Substitutions in an antibody Fv directed at a Gimesia DUF559 protein

The target was a DUF559 domain-containing protein from Gimesia.

Target sequence: MGLKKAKKKPDLESVFLKIWREVTGLPPPEREVQFHPTRKWRLDFAWLKQRVAVEIQGGTFLKGKTGHSSGVGIQRDCEKGNAATMLGWRVLHFTTQDLRKQPVQCCEQVIDLLNWRFKT

Starting Fv, numbered sequentially along each chain: VH: QVQLVQSGAEVKKPGSSVKVSCKASGGSLKKNAISWVRQAPGQGLEWMGGIFPAIGYTNYAQKFQGRVTITADESTSTAYMELSSLRSEDTAVYYCAREILRVGPGVRRLSFGLEIWGQGTTVTVSS VL: QSALTQPASVSASPGQSITISCTGTSSDIGRYDYVSWYQQHPGKAPKLLIFDVSRRPSGVSHRFSGSKSGNTASLTISGLQAEDEADYYCASRVGNYNAVFGTGTKVTVL

Here is the predicted structure of the unmutated complex.
Amino acid sequence: MGLKKAKKKPDLESVFLKIWREVTGLPPPEREVQFHPTRKWRLDFAWLKQRVAVEIQGGTFLKGKTGHSSGVGIQRDCEKGNAATMLGWRVLHFTTQDLRKQPVQCCEQVIDLLNWRFKT
Amino acid sequence: QVQLVQSGAEVKKPGSSVKVSCKASGGSLKKNAISWVRQAPGQGLEWMGGIFPAIGYTNYAQKFQGRVTITADESTSTAYMELSSLRSEDTAVYYCAREILRVGPGVRRLSFGLEIWGQGTTVTVSS
Amino acid sequence: QSALTQPASVSASPGQSITISCTGTSSDIGRYDYVSWYQQHPGKAPKLLIFDVSRRPSGVSHRFSGSKSGNTASLTISGLQAEDEADYYCASRVGNYNAVFGTGTKVTVL
């Protein structure tokens, strides 16, 4: 079919899910997980039992810079990240470049966290 | 059950290119990675590169970067390896191989192993 | 990415056990548990014996076992038989979906 070139680009979250499924064959994580008791922050992908999460950093950042949010956005991202850490989450952050250039390594990092155990 | 059938032997001149095909039979579209491995006469195995067709990902050994191109056509269940600027040192048997599927309960580890091999394609580069 | 180092040859009599070493670095064998072993008879394609350091695929004899310590992986063949005479290769993933083979070991059954 000659129409596949005209399809909208998949969002980065859909790309991650495809990579996860095709590379690992493991069940998908939960999506858009609210992790904070009072704030409406959500984790893009979460494995609840292990408290592991993945955040996809989109290329939609403003201000013609390296794709980062403005100062207000950066502050908000830090507050969210610190809150997740304080609540016992281990969060990986993947960019578009990570997913394109090293998709298997991204999956390996998640699997390593899912298998993490305390050392004695 | 699944077999990898490669294209026939080739005799090439230095400076030319060769394209070897590797067709999966006994199965339809596959979600496995495909590697290309070569073996010069009397020498060991040498990994050239691989492709994960389902996610459109390819990678090449540094030695072959710029000379090798690996592609796949999911509609025909066929992978291809093209090696350009051939030299006499490229005389070898070229294998395609499919990576093992992960098995096991619970959270799985990624695996690495080339479980299914093609029969090999002899490429001879001579003047 | 240098080849993994294996002894060039190993010999033993039928019924004995042999061990083939495969030495890499902290960036491959020392970092990952992605070691595989292959047997190759003359004129044939390689056959997977061991993957993920120590796992046997279905149909591979329990006489073949694998292990790893530090930067060195090992293949042990117990109860050596005449048909075990072949070339043996290790391989490891080296990150970024790359792989590297060992230099190969010729096993001779005396």
């Amino acid at each position: 079919m000659g129409l596949k070139k005209a399809k909208k680009k998949p969002d980065l979250e859909s790309v991650f899910l495809k990579i996860w499924r095709e590379v690992t064959g493991l069940p998908p994580p939960e999506r858009e997980v609210q992790f904070h008791p009072t704030r409406k922050w959500r984790l893009d992908f979460a494995w609840l039992k292990q408290r592991v999460a993945v955040e996809i950093q989109g290329g939609t950042f403003l201000k013609g810079k390296t794709g980062h949010s403005s100062g207000v956005g950066i502050q908000r991202d830090c507050e969210k990240g610190n809150a997740a850490t304080m609540l016992g989450w281990r969060v990986l952050h993947f960019t578009t470049q990570d997913l394109r250039k090293q998709p298997v390594q991204c999956c390996e990092q998640v699997i390593d966290l899912l298998n993490w155990r305390f050392k004695t | 059950q699944v077999q990898l059938v490669q294209s026939g032997a080739e005799v090439k001149k230095p400076g030319s290119s060769v394209k070897v095909s590797c067709k999966a039979s006994g199965g339809s579209l596959k979600k496995n990675a495909i590697s290309w491995v070569r073996q010069a006469p009397g020498q060991g195995l040498e990994w050239m590169g691989g492709i994960f067709p389902a996610i459109g990902y390819t990678n090449y050994a540094q030695k072959f970067q710029g000379r090798v191109t690996i592609t796949a056509d999911e509609s025909t269940s066929t992978a291809y390896m093209e090696l350009s600027s051939l030299r006499s040192e490229d005389t070898a048997v070229y294998y395609c191989a499919r990576e093992i599927l992960r098995v096991g309960p619970g959270v799985r580890r990624l695996s690495f192993g080339l479980e299914i091999w093609g029969q090999g394609t002899t490429v001879t580069v001579s003047s | 990415q240098s080849a993994l180092t294996q002894p060039a040859s190993v010999s033993a009599s039928p019924g004995q056990s042999i061990t083939i070493s495969c030495t890499g670095t902290s960036s491959d064998i020392g970092r990952y548990d992605y070691v595989s072993w292959y047997q190759q008879h003359p004129g044939k394609a390689p056959k997977l014996l061991i993957f993920d350091v120590s796992r046997r695929p279905s149909g591979v004899s329990h006489r073949f076992s694998g292990s790893k310590s530090g930067n060195t992986a090992s293949l042990t063949i117990s109860g050596l038989q005449a048909e075990d005479e072949a070339d043996y290769y290790c391989a490891s993933r080296v990150g970024n979906y790359n792989a590297v083979f060992g230099t190969g070991t010729k096993v001779t059954v005396l």

All structures and binding effects were computational predictions, and none was measured.

There was reason to expect that heavy-chain F52R with light-chain Y34R/R93Y would weaken binding relative to the starting Fv, the initial template. Heavy-chain Phe52 had rested against target Glu22 and Val23, while light-chain Tyr34 and Arg93 had held target Glu108 by a hydrogen bond and a salt bridge. The variant could not be placed reliably, so its contacts were unknown.

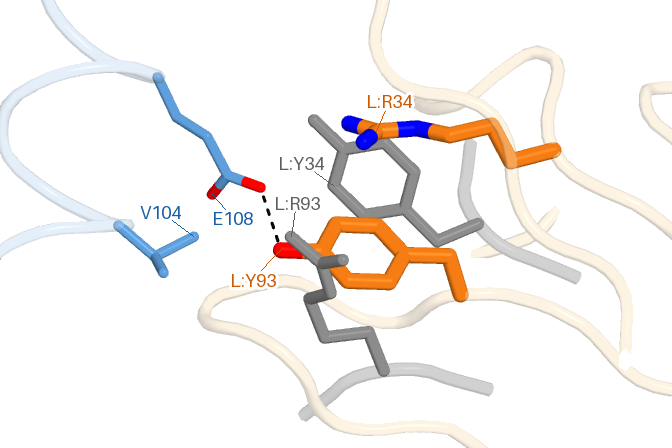
Light-chain R93Y/Y34R near target Val104 and Glu108, with old side chains gray, new ones orange and target residues blue. In every panel, a dashed line is a polar contact in that particular model; only those that persist from model to model count as bonds in the text.

With heavy-chain Y57Q and light-chain Y34M/Y97F, the target was predicted to be held more weakly. The three tyrosines had contacted target Pro103, Glu108 and Val104, respectively. Lost ring packing or hydrogen bonding may have mattered, but the new binding geometry was uncertain.

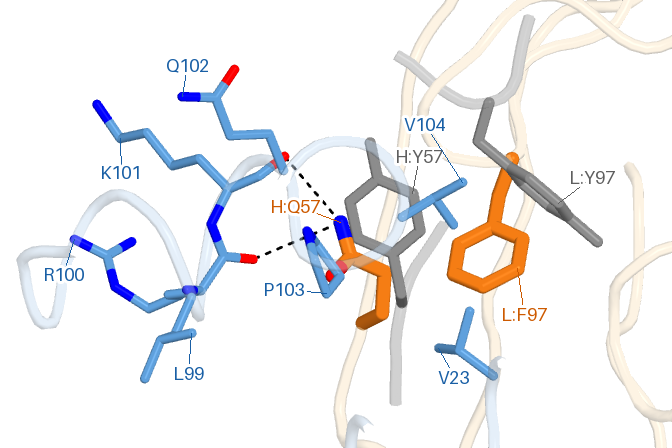
Heavy-chain Y57Q and light-chain Y97F near target Pro103 and Val104.

Heavy-chain I55L/Y57R with light-chain Y34V gave a large predicted impairment. Heavy-chain Ile55 had nestled among target Ile19, Glu22 and Pro103, where even the similar leucine might fit differently. Two interface tyrosines were also removed, and no dependable structure emerged to suggest which change mattered.

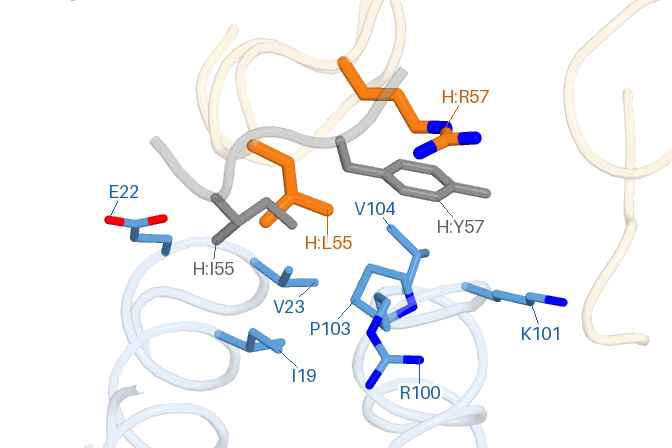
Heavy-chain I55L/Y57R near target Ile19, Glu22 and Pro103.

Heavy-chain I55A/R108K with light-chain Y97N merited a look because it greatly impaired computed binding. The shorter side chains at heavy-chain 55 and light-chain 97 plausibly gave up packing around target Ile19, Pro103 and Val104. Heavy-chain Arg108 had lain against target Leu26, but the new contacts could not be established.

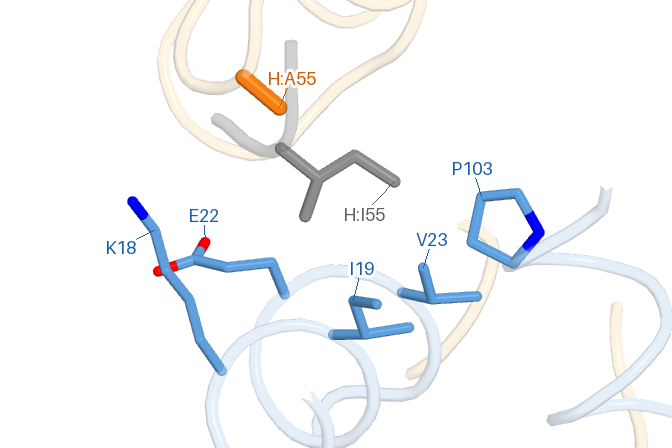
Heavy-chain I55A, overlaid on the template pose, near target Ile19, Glu22 and Pro103.

Heavy-chain R108A with light-chain N96S/Y97D was expected to leave binding about the same, and the template was retained. Heavy-chain Ala108 only grazed target Leu26, while light-chain Asp97 still met target Val104. The salt bridge from light-chain Arg93 to target Glu108 disappeared, and the contacts did not explain why the losses cost so little.

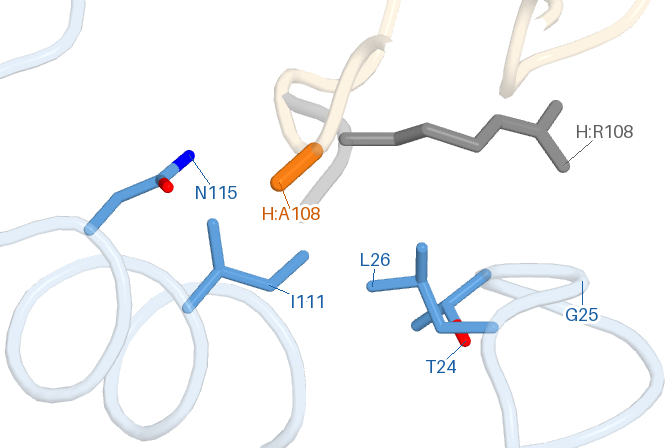
Heavy-chain R108A near target Leu26 and Ile111.

With heavy-chain V107T and light-chain Y34H/N96D, the target was predicted to be held far more tightly, and this design became the template. Light-chain Asn96 had only brushed target Gln102 and Gln105. In a shifted pose, Asp96 lay along target residues 102 to 105 and hydrogen-bonded to the backbone of Val104 and Gln105. These sit at the start of a helix, where exposed amide groups probably suited a negative charge.

Heavy-chain Arg109 also gained a salt bridge to target Asp112, and light-chain Arg31 a hydrogen bond to target Gln105. Light-chain His34 scarcely reached target Glu108, and heavy-chain 107 had no stable contact before or after. No substitution could be credited alone.

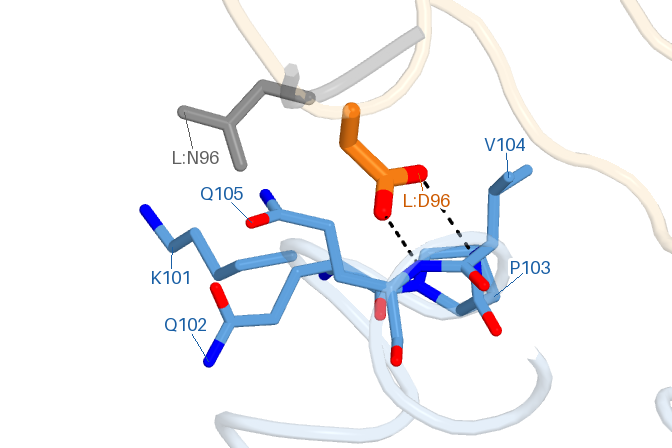
Light-chain N96D near target Gln102, Pro103, Val104 and Gln105.

Heavy-chain R108G with light-chain R93K/D96N gave a predicted impairment. Heavy-chain Gly108 kept the backbone hydrogen bond to target Asn115, and light-chain Asn96 still bonded to the target backbone. However, light-chain Lys93 lacked arginine's salt bridge to target Glu108, and light-chain Arg31 released target Gln105. These losses, or the missing charge at light-chain 96, may have contributed.

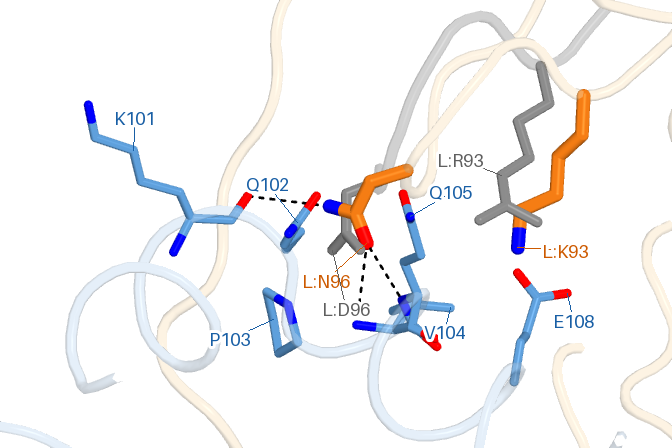
Light-chain D96N/R93K near target Val104, Gln105 and Glu108.

Heavy-chain G104D with light-chain R93K/G95P/Y97I was of interest because it improved modelled binding, and it became the template. The substituted residues touched the target lightly at most, and light-chain 93 again lost its salt bridge. Heavy-chain Phe112 now packed against target Val104, and light-chain His34 hydrogen-bonded to target Glu108. The benefit may have been indirect, perhaps through proline stiffening the light-chain loop.

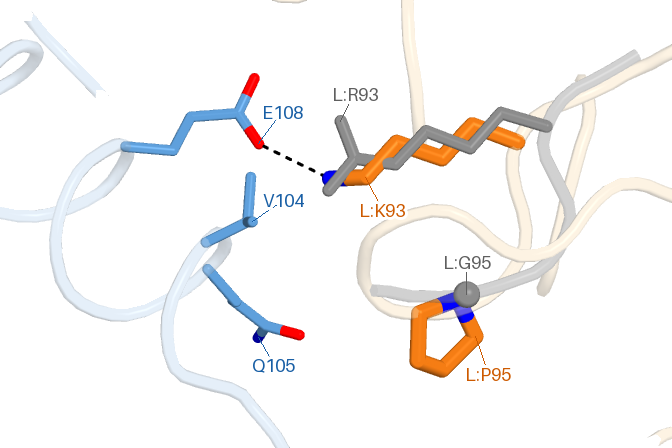
Light-chain R93K/G95P near target Val104, Gln105 and Glu108.

There was reason to expect that heavy-chain I55P/V103I/R109L would make binding much weaker. No trustworthy pose was obtained, but leucine could not preserve the salt bridge from heavy-chain Arg109 to target Asp112, and proline may have distorted the loop facing target Ile19. Heavy-chain Val103 had contacted target Thr24 and Leu26.

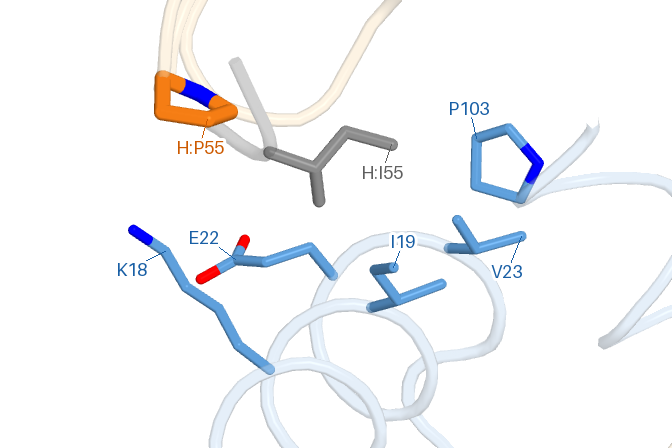
Heavy-chain I55P, overlaid on the template pose, near target Ile19, Glu22 and Pro103.

With heavy-chain F52M/V103W and light-chain D96F, a weaker hold on the target was predicted. Light-chain Phe96, whose side chain cannot replace aspartate's hydrogen bonds, lost contact with target Val104 and Gln105. Heavy-chain Met52 made only glancing contacts, and heavy-chain Trp103 lay against target Leu26 and Ile111, apparently without making up the loss.

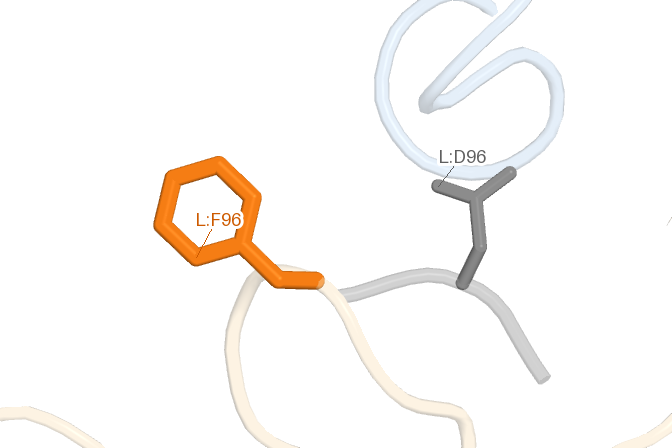
Light-chain D96F, with the template overlaid on the new pose and no target residue close enough to draw.

Heavy-chain F52R/A54N/F112H gave a predicted impairment. Heavy-chain Asn54 and His112 formed hydrogen bonds to target Glu22 and Glu108, respectively. Heavy-chain residues 101 and 112 both stopped packing against target Val104, although Arg52 of that chain now reached it. The polar gains may have been poor compensation for hydrophobic cover.

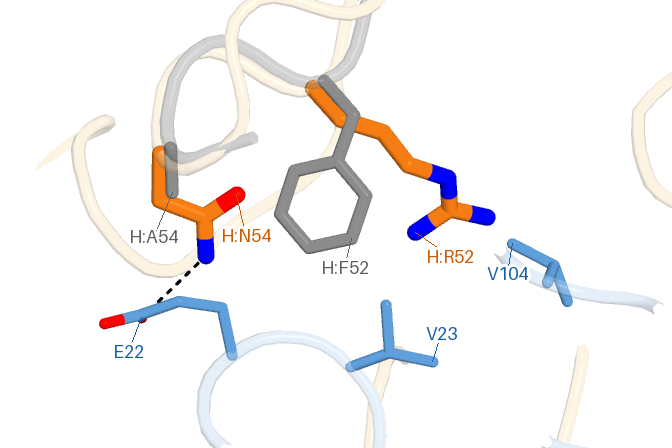
Heavy-chain A54N/F52R near target Glu22, Val23 and Val104.

Heavy-chain I55D/Y57F with light-chain K93R deserved attention because it sharply impaired computed binding. The pose was unresolved, but aspartate would bring a negative charge close to target Glu22 and the nonpolar Ile19. Phenylalanine also lacked the hydroxyl of heavy-chain Tyr57, which had hydrogen-bonded to the backbone of target Lys101.

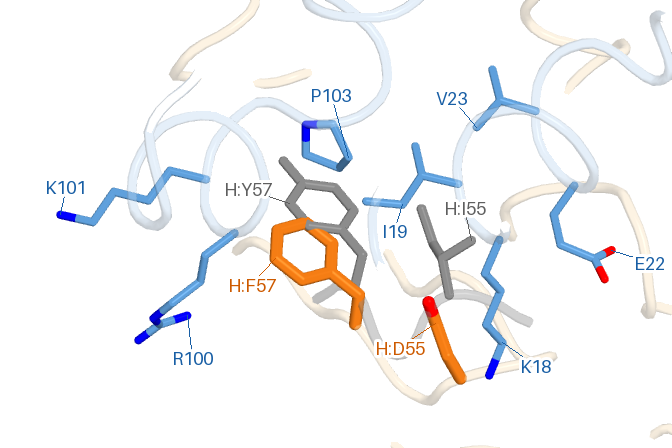
Heavy-chain Y57F/I55D, overlaid on the template pose, near target Ile19, Glu22 and Lys101.

Heavy-chain Y57D/L101S/R108L was expected to weaken binding greatly. Heavy-chain Asp57 still touched target Pro103 but lost the bond to Lys101, and heavy-chain Ser101 and Phe112 no longer packed against target Val104. The salt bridge to target Asp112 also broke. New heavy-chain contacts, from Leu108 to target Leu26 and from Arg102 to target Glu108, evidently did not compensate.

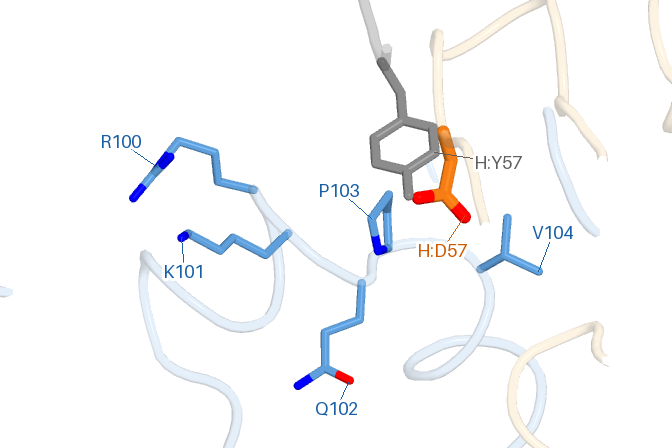
Heavy-chain Y57D near target Lys101, Pro103 and Val104.

With heavy-chain L29F/K31R/A54P and light-chain K93R, the target was predicted to be held about equally tightly, so the template stayed. Light-chain Arg93 restored the salt bridge to target Glu108. Heavy-chain Arg31 lost contact with target Glu22, and heavy-chain Pro54 lacked alanine's backbone hydrogen bond to target Lys18. These effects may have cancelled.

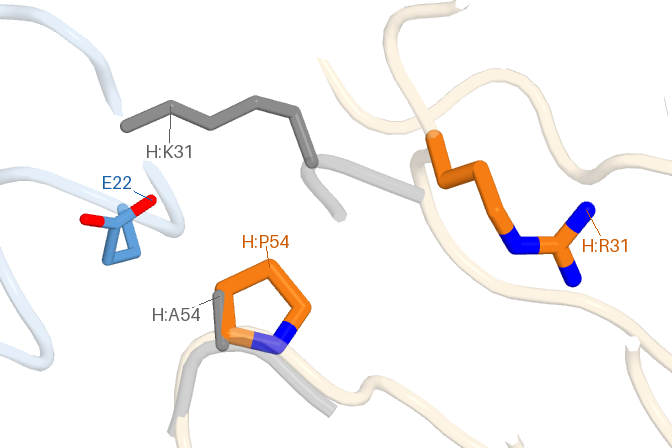
Heavy-chain K31R/A54P near target Glu22.

Heavy-chain T107V with light-chain H34Y/D96N, which reversed an earlier set of substitutions, gave a predicted impairment. Light-chain Tyr34 and Asn96 kept the hydrogen bonds of their predecessors, and heavy-chain Val107 gained a backbone bond to target Asn115. Heavy-chain Leu101 and Phe112, however, lost their packing on target Val104. Charge and packing therefore seemed to matter beyond hydrogen bonding alone.

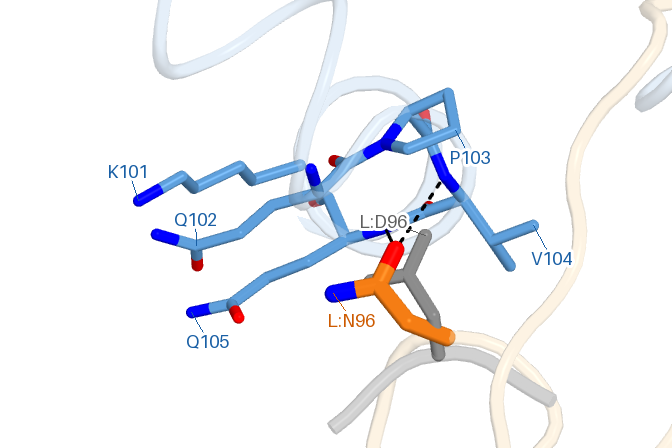
Light-chain D96N near target Gln102, Val104 and Gln105.

Heavy-chain F52I/G56D with light-chain A99K merited a look because it improved predicted binding, and it was carried forward. Heavy-chain Ile52 gave up phenylalanine's packing on target Glu22 and Val23 and only skimmed Val104, while the two new charged residues made no lasting target contact. Heavy-chain Ile55 additionally reached target Lys18, but the contacts did not clearly explain the gain.

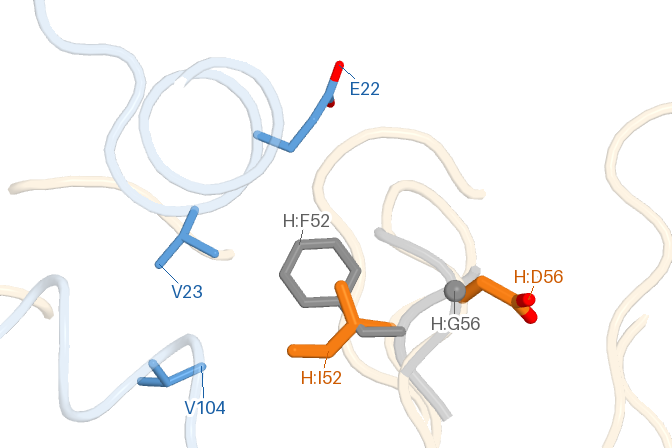
Heavy-chain F52I/G56D near target Glu22, Val23 and Val104.

This design was the best overall, with a confidently modelled interface and far better predicted binding than the start. It carried heavy-chain F52I/G56D/G104D/V107T and light-chain Y34H/R93K/G95P/N96D/Y97I/A99K.

Final sequence: VH: QVQLVQSGAEVKKPGSSVKVSCKASGGSLKKNAISWVRQAPGQGLEWMGGIIPAIDYTNYAQKFQGRVTITADESTSTAYMELSSLRSEDTAVYYCAREILRVDPGTRRLSFGLEIWGQGTTVTVSS VL: QSALTQPASVSASPGQSITISCTGTSSDIGRYDHVSWYQQHPGKAPKLLIFDVSRRPSGVSHRFSGSKSGNTASLTISGLQAEDEADYYCASKVPDINKVFGTGTKVTVL

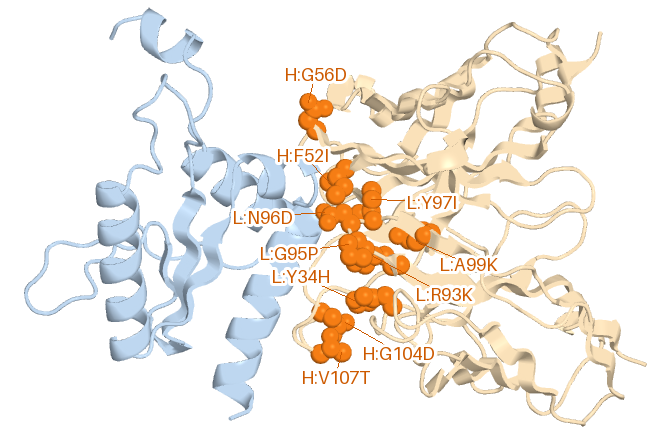
The final complex, with the target pale blue, the binder pale orange and side chains differing from the start as orange spheres.

Because substitutions always came in groups, preferences at single positions remained inferences. In the light chain, the predictions favored aspartate at 96, facing the backbone of target Val104 and Gln105. A positive residue at light-chain 93 could pair with target Glu108, as lysine did in the final design, although that bridge appeared dispensable.

In the heavy chain, they favored Ile55 against target Lys18, Ile19, Glu22 and Pro103, and Tyr57 against target Lys101 and Pro103. Hydrophobic heavy-chain residues at 101, 103, 110 and 112 covered target Val23, Leu26, Val104 and Ile111, while heavy-chain Arg109 paired with target Asp112. The predictions argued against removing the charge at light-chain 96, making heavy-chain 101 or 112 polar, or replacing heavy-chain Tyr57 or Ile55. Every design that altered that isoleucine was predicted to bind far more weakly.